# Mutating a helical minibinder against a DUF1905 protein

The binder covered a patch of strands and loops on a DUF1905 domain-containing protein from Aureicoccus marinus. Tryptophans and other nonpolar side chains lined this surface, interspersed with charged residues. All structures and binding effects described here were computed, not measured.

Target sequence: MTYQFSGKVWKSGENAGWVFVSLPKDIAKEIRKTLQWQEEGWGRMKATAITKHKEWETAIWFDKKQDTYLLPLKAEIRKKAQIELGDIIEVEVKL

Starting binder, 85 residues: NEDEGLTPAEKESKRIRDLLDAIEFSANSILTAIDEAMDAVRAGGGSRRARRILRLLRRMKRRVNALDPPYKRAKARILAILRAQ

Predicted complex (target, then binder):
Amino acid sequence: MTYQFSGKVWKSGENAGWVFVSLPKDIAKEIRKTLQWQEEGWGRMKATAITKHKEWETAIWFDKKQDTYLLPLKAEIRKKAQIELGDIIEVEVKL
Amino acid sequence: NEDEGLTPAEKESKRIRDLLDAIEFSANSILTAIDEAMDAVRAGGGSRRARRILRLLRRMKRRVNALDPPYKRAKARILAILRAQ
Repeated sequence: MTYQFSGKVWKSGENAGWVFVSLPKDIAKEIRKTLQWQEEGWGRMKATAITKHKEWETAIWFDKKQDTYLLPLKAEIRKKAQIELGDIIEVEVKL
Repeated sequence: NEDEGLTPAEKESKRIRDLLDAIEFSANSILTAIDEAMDAVRAGGGSRRARRILRLLRRMKRRVNALDPPYKRAKARILAILRAQ
């Protein structure tokens, strides 16, 4: 299943935090309804992510506080695609 | 504003639930770090040293994932206790 969305880039935590985009809640609801069986430990789901023509293997996981899935943006991808905190980026997620 | 009008017991319950969420987020952060470490090792080629490091990292990942079932059982009991209050 493939989902396309735009999201704002944000950073978790005050300390050694990770950088993410959150999936839109309507997409997260559909994923939980139809694909939750693919979740592995800790609510993680393997994913292929694509933004600005850069593709990488990663995982999304459900975060109860935000009530949606979080997609981590690894540092290598952010550097290659020139992604900064606060940017709005177009993302494709394949599950 | 979510705390407005809450009793002390309700505030305590909310704090405990928030900490459970933080535990889950931390586990996922650890797993993400392990995945990125494996990616970095793979990018360096396929040496015998690299393969050994990958086996160790995969083992670490399995251990973190193995904590999920007992954590979920404990969480369910904690939430039931909080609901009874």

The binder's first helix ran across the target's Trp18, Trp42, Arg44 and Trp61, while its second helix met the loop bearing Trp42. Each variant carried one binder mutation and was compared with the incumbent, the best design up to that point.

## Phenylalanine 25 to leucine

Phe25, in the binder's first helix, rested against target Ser12, Phe20 and Leu70. Leucine was predicted to be tolerated, and the incumbent stayed. It traded those partners for target Trp61, suggesting that another sizeable hydrophobic group could serve here.

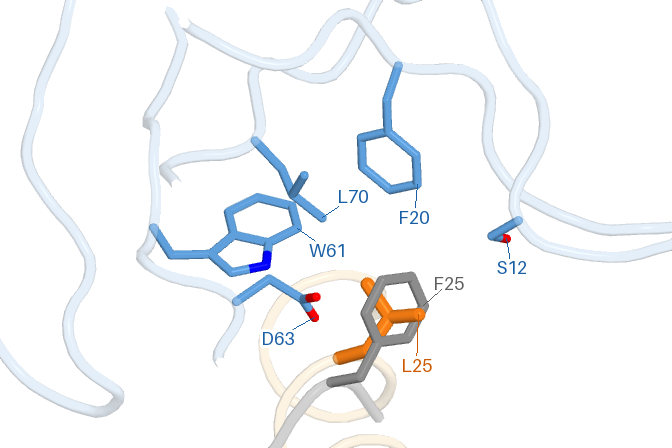
Phenylalanine 25 to leucine near target Phe20, Trp61 and Leu70, with the old side chain gray, the new one orange and target residues blue. Throughout, dashed lines are the polar contacts of just the one model drawn; some don't hold up in repeat predictions, and the text doesn't count them.

## Phenylalanine 25 to threonine

The same ring, lying against target Ser12, Phe20 and Leu70, was next replaced by threonine. This mutation was predicted to be damaging. Thr25 hydrogen-bonded to target Asp63 but gave up the ring's packing, and binder Ala33 lost target Trp18. A small polar residue probably covered this greasy patch too poorly.

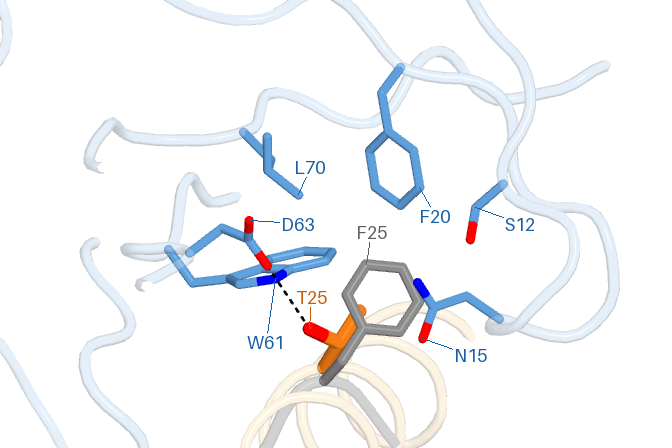
Phenylalanine 25 to threonine, with target Ser12, Phe20, Asp63 and Leu70.

## Asparagine 28 to aspartate

Binder Asn28, midway along the first helix, hydrogen-bonded to target Arg44 and the Trp42 backbone, and leaned on Arg44 and Trp61. Aspartate came out as damaging in the prediction. It formed a salt bridge with Arg44, but the binder shifted, with Leu31 leaving target Trp42 and Thr32 leaving Trp18 and Pro72. Unlike the amide, a carboxylate cannot donate hydrogen bonds, which may have unseated the helix.

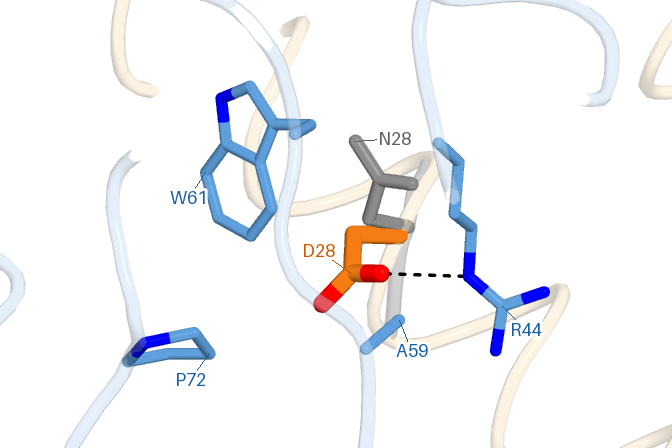
Asparagine 28 to aspartate near target Arg44 and Trp61, with the old binder overlaid on the new pose.

## Aspartate 68 to tyrosine

In the binder's second helix, Asp68 touched target Gly41 and Trp42 and hydrogen-bonded to the Trp42 backbone. Tyrosine was predicted to be advantageous, and this variant became the incumbent. Tyr68 kept both neighbors without the hydrogen bond. Its broad ring plausibly covered the loop better, since glycine leaves the backbone exposed.

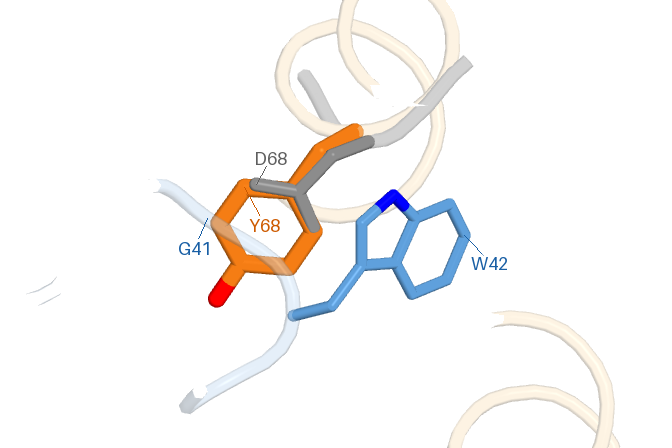
Aspartate 68 to tyrosine beside target Gly41 and Trp42.

## Tyrosine 68 to glutamate

Binder Tyr68, lying over target Gly41 and Trp42, was exchanged for glutamate. The prediction marked this as damaging. Glu68 touched the same residues and restored the backbone hydrogen bond, so that bond apparently could not make up for putting an acid in place of tyrosine.

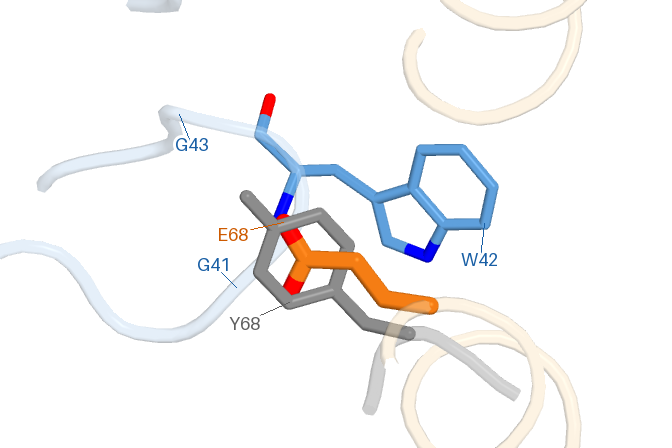
Tyrosine 68 to glutamate, with target Gly41, Trp42 and Gly43.

## Tyrosine 68 to phenylalanine

This mutation removed only the hydroxyl from the binder ring covering target Gly41 and Trp42. It was predicted to be damaging. Phe68 retained both contacts, although binder Asp21 lost touch with target Lys64. A ring alone seemed insufficient, but the contacts did not reveal what the hydroxyl contributed.

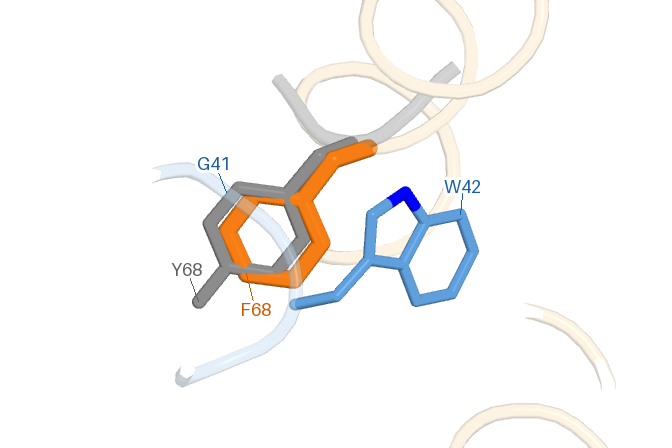
Tyrosine 68 to phenylalanine against target Gly41 and Trp42.

## Tyrosine 71 to leucine

One helical turn further along, binder Tyr71 also lay against target Trp42. Leucine here was predicted to be severely damaging. It still reached Trp42, while the contact between binder Asp21 and target Lys64 disappeared. A branched aliphatic group was probably a poor substitute for a flat ring against the indole.

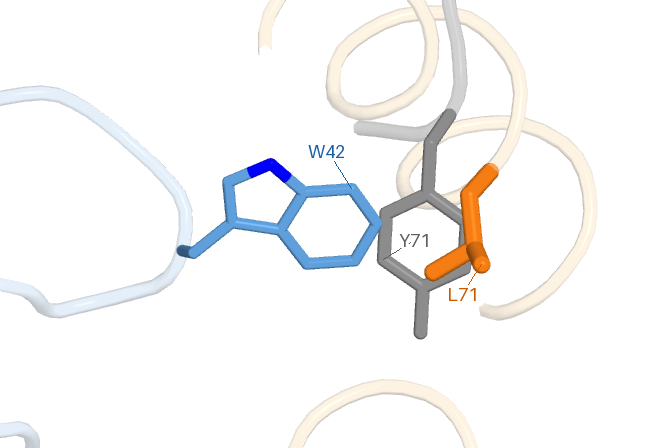
Tyrosine 71 to leucine next to target Trp42.

## Glutamate 24 to valine

Binder Glu24 flanked target Trp42 from the first helix. The prediction found valine tolerated, leaving the incumbent in place. Val24 still met Trp42, but the pose moved and binder Asn28 lost hydrogen bonds involving its own and the target's backbone. Binder Phe25 gained target Trp18, and binder Asp21 paired with target Lys65 while approaching the like-charged Asp63. Gains and losses may have cancelled.

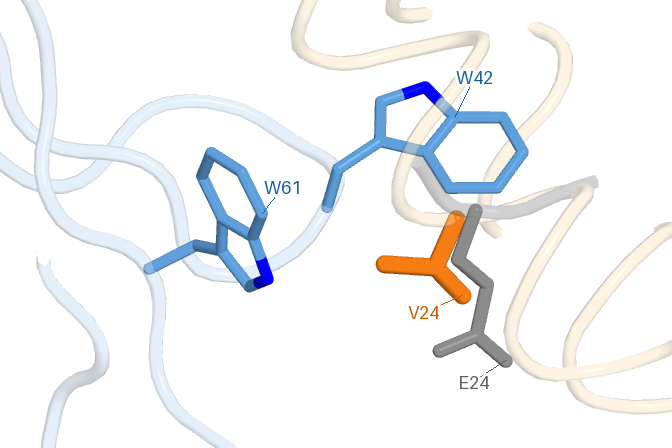
Glutamate 24 to valine near target Trp42 and Trp61, with the old binder overlaid on the new pose.

## Asparagine 65 to alanine

Asn65, in the binder's second helix, only grazed target Trp42. Trimming it to alanine was predicted to be damaging. Ala65 remained marginal, while binder Leu31 lost Trp42 and binder Phe25 gained target Trp61. The contacts offered no clear explanation.

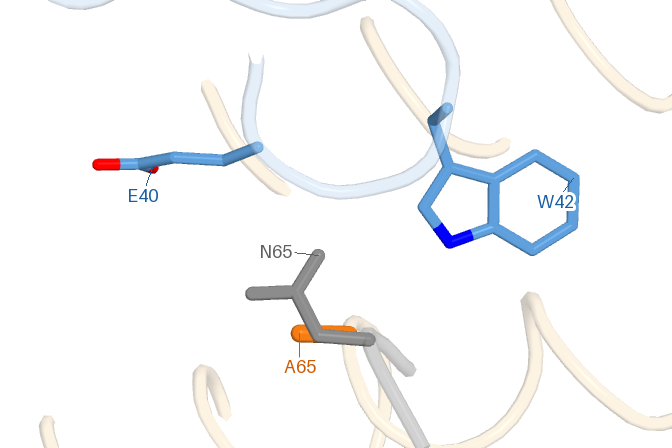
Asparagine 65 to alanine near target Glu40 and Trp42.

## Threonine 32 to isoleucine

Binder Thr32 sat against target Trp18 and Pro72 and hydrogen-bonded to Arg44. Isoleucine was predicted to be tolerated and was not carried forward. It lost the hydrogen bond but extended its packing to target Phe20 and Trp61, and binder Glu36 bonded to the target's Ala75 backbone. These gains perhaps also offset binder Leu31 leaving Trp42 and the Asn28 backbone releasing Arg44.

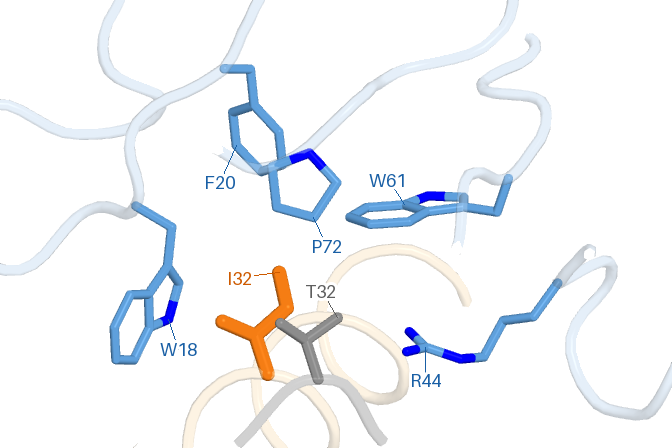
Threonine 32 to isoleucine among target Trp18, Phe20, Arg44, Trp61 and Pro72.

## Alanine 27 to glutamine

The methyl group of binder Ala27 touched target Trp42. A damaging effect was predicted for glutamine. The contact persisted and no new partner appeared, so the longer polar side chain may simply have crowded a snug spot.

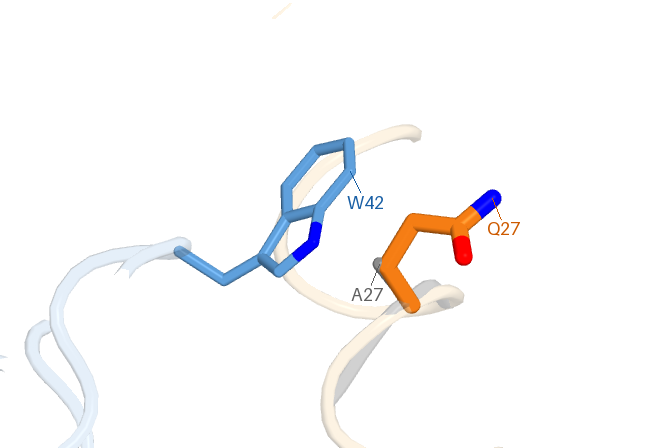
Alanine 27 to glutamine beside target Trp42.

## Serine 29 to valine

In the incumbent, binder Ser29 made only glancing contact with target Trp18. Valine was predicted to be advantageous and joined Tyr68 in the new incumbent. Val29 nestled against target Trp18 and Trp61, and binder Phe25 also reached Trp61. A compact nonpolar group likely filled space between the tryptophans that serine had left open.

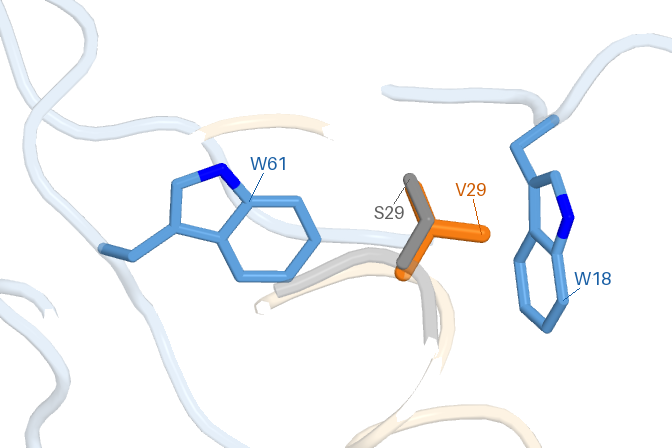
Serine 29 to valine, with target Trp18 and Trp61.

## Alanine 33 to tyrosine

Binder Ala33, a turn beyond Val29, bordered target Trp18. Introducing tyrosine was predicted to be damaging. Tyr33 both touched and hydrogen-bonded to Trp18, but binder Val29 lost target Trp61 and binder Thr32 lost Pro72. The bulky ring may have propped the helix away from the surface.

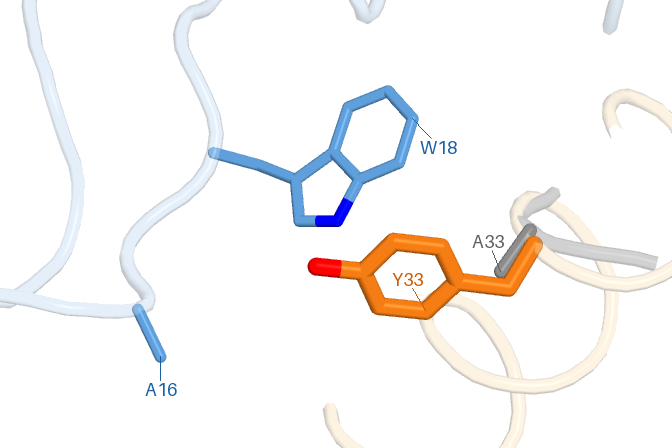
Alanine 33 to tyrosine near target Ala16 and Trp18.

## Alanine 27 to tryptophan

Binder Ala27, against target Trp42, was this time enlarged to tryptophan. The predicted effect was strongly damaging. The new ring met Trp42, but the backbone of binder Val64 lost its hydrogen bond to that residue. Together with the glutamine variant, this suggested little room between the helices and the target loop.

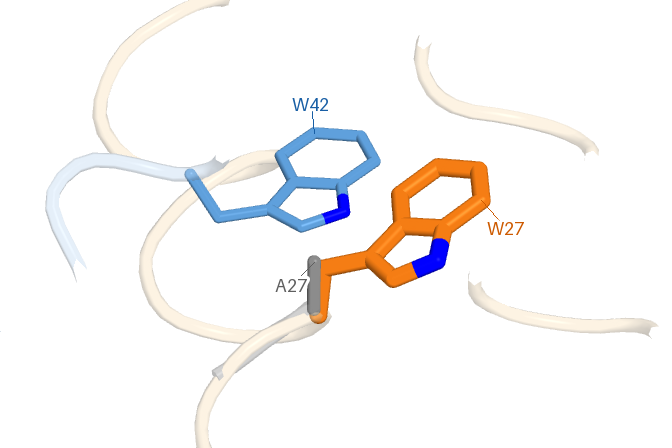
Alanine 27 to tryptophan beside target Trp42.

## Isoleucine 23 to leucine

Binder Ile23 lay at the fringe of the interface, just brushing target Trp42. Leucine was tolerated according to the prediction, so the incumbent stood. Leu23 made fuller contact with Trp42, which apparently added little around an already well-covered ring.

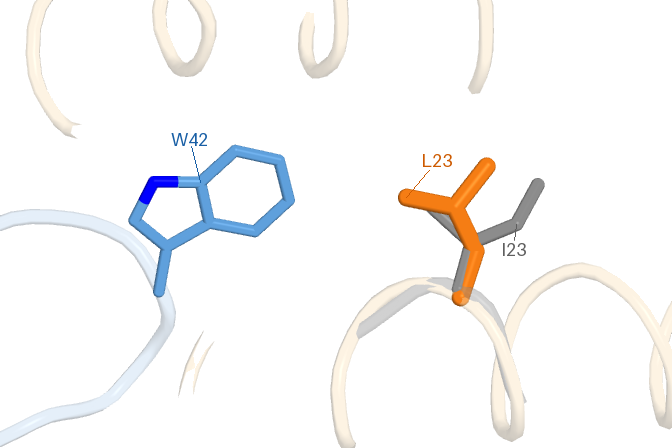
Isoleucine 23 to leucine near target Trp42.

## Threonine 32 to leucine

Binder Thr32 still contacted target Trp18 and Pro72 and bonded to Arg44. Leucine in its place was predicted to be damaging. It kept the packing but not the hydrogen bond. Binder Ile23 gained target Trp42, but binder Asp35 lost its salt bridge to Arg44 and binder Glu36 left target Lys74. Threonine and isoleucine both branch next to the backbone, a shape that may fit better, although isoleucine was tried before Val29 was present.

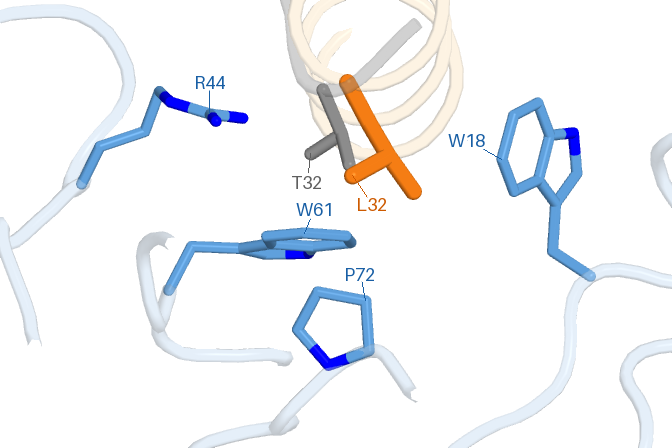
Threonine 32 to leucine among target Trp18, Arg44, Trp61 and Pro72.

## Aspartate 39 to serine

Late in the first helix, binder Asp39 formed a salt bridge with target Lys74. Serine was predicted to be tolerated, with no change of incumbent. Ser39 hydrogen-bonded to the same lysine, implying that a neutral polar partner sufficed at this edge.

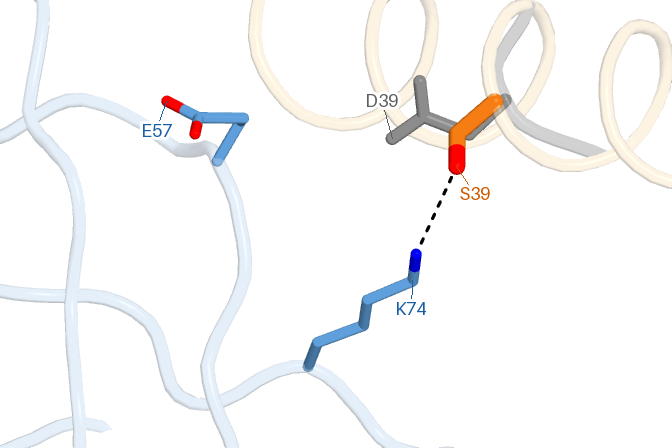
Aspartate 39 to serine, with target Glu57 and Lys74.

## Aspartate 18 to glutamate

Early in the first helix, binder Asp18 skimmed target Lys65. The longer acid was predicted to be tolerated and was not retained. Glu18 had no consistent target contact, suggesting that this position contributed little.

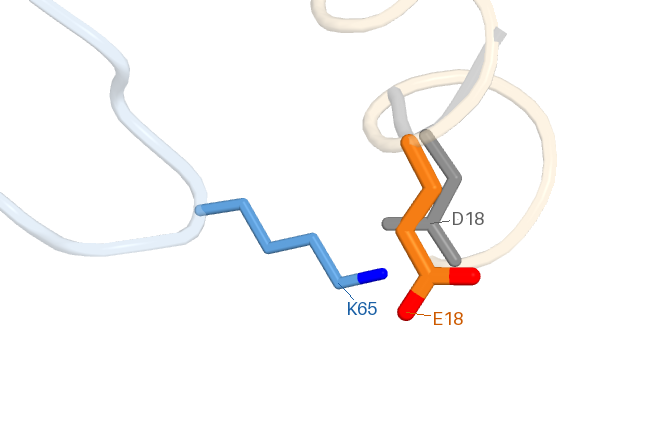
Aspartate 18 to glutamate near target Lys65.

## Asparagine 28 to lysine

Binder Asn28 linked target Arg44 to the Trp42 backbone and touched Trp61. Lysine was predicted to be very damaging. It bonded to the backbones of target Trp42 and Phe62 and lay against Trp42 and Trp61, but abandoned Arg44. Binder Thr32 switched its hydrogen bond from Arg44 to Trp61, and binder Lys61 ended up near Arg44's like charge. As with aspartate, disrupting the network around Arg44 probably outweighed the new bonds.

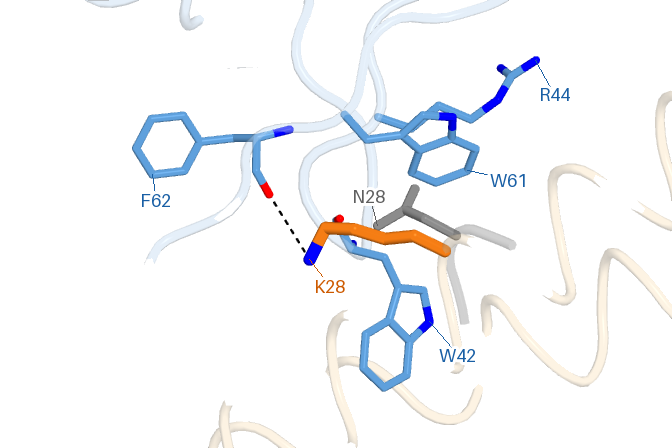
Asparagine 28 to lysine among target Trp42, Arg44, Trp61 and Phe62.

## The resulting design

The best design combined aspartate 68 to tyrosine with serine 29 to valine. It was predicted to bind far better than the starting design, and its interface was modelled with confidence.

Final sequence: NEDEGLTPAEKESKRIRDLLDAIEFSANVILTAIDEAMDAVRAGGGSRRARRILRLLRRMKRRVNALYPPYKRAKARILAILRAQ

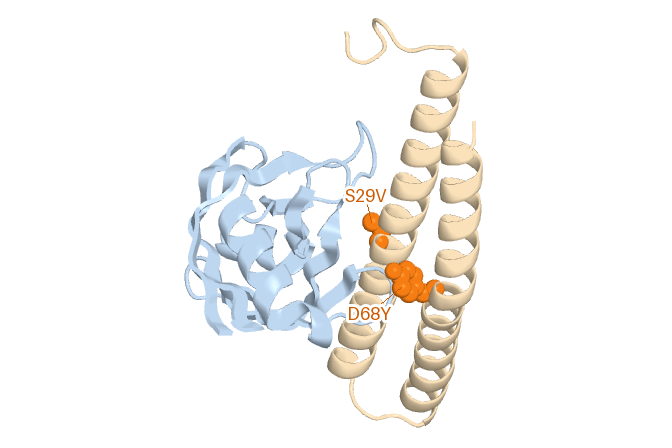
The final complex, with the target pale blue, the binder pale orange and the mutated side chains as orange spheres.

## What this target wants from a binder

The predictions favored enclosing target Trp42 with both helices: tyrosines at binder positions 68 and 71, a small alanine at 27, and the Val64 backbone hydrogen bond intact. Asn65 was also preferred over alanine.

At target Arg44, they favored a neutral asparagine at binder position 28, supported by Thr32 and the Asp35 salt bridge, though isoleucine could stand in at 32. The target's Trp18, Phe20 and Trp61 patch suited a sizeable hydrophobic residue at binder position 25, valine at 29 and alanine at 33. Binder positions 18, 23, 24 and 39 accepted the substitutions tried.

The predictions argued against bulk at binder positions 27 and 33, either charge at 28, leucine at 32 or 71, and anything tried other than tyrosine at 68. A new hydrogen bond or salt bridge was generally not favored when it displaced good packing or disturbed the network around target Arg44.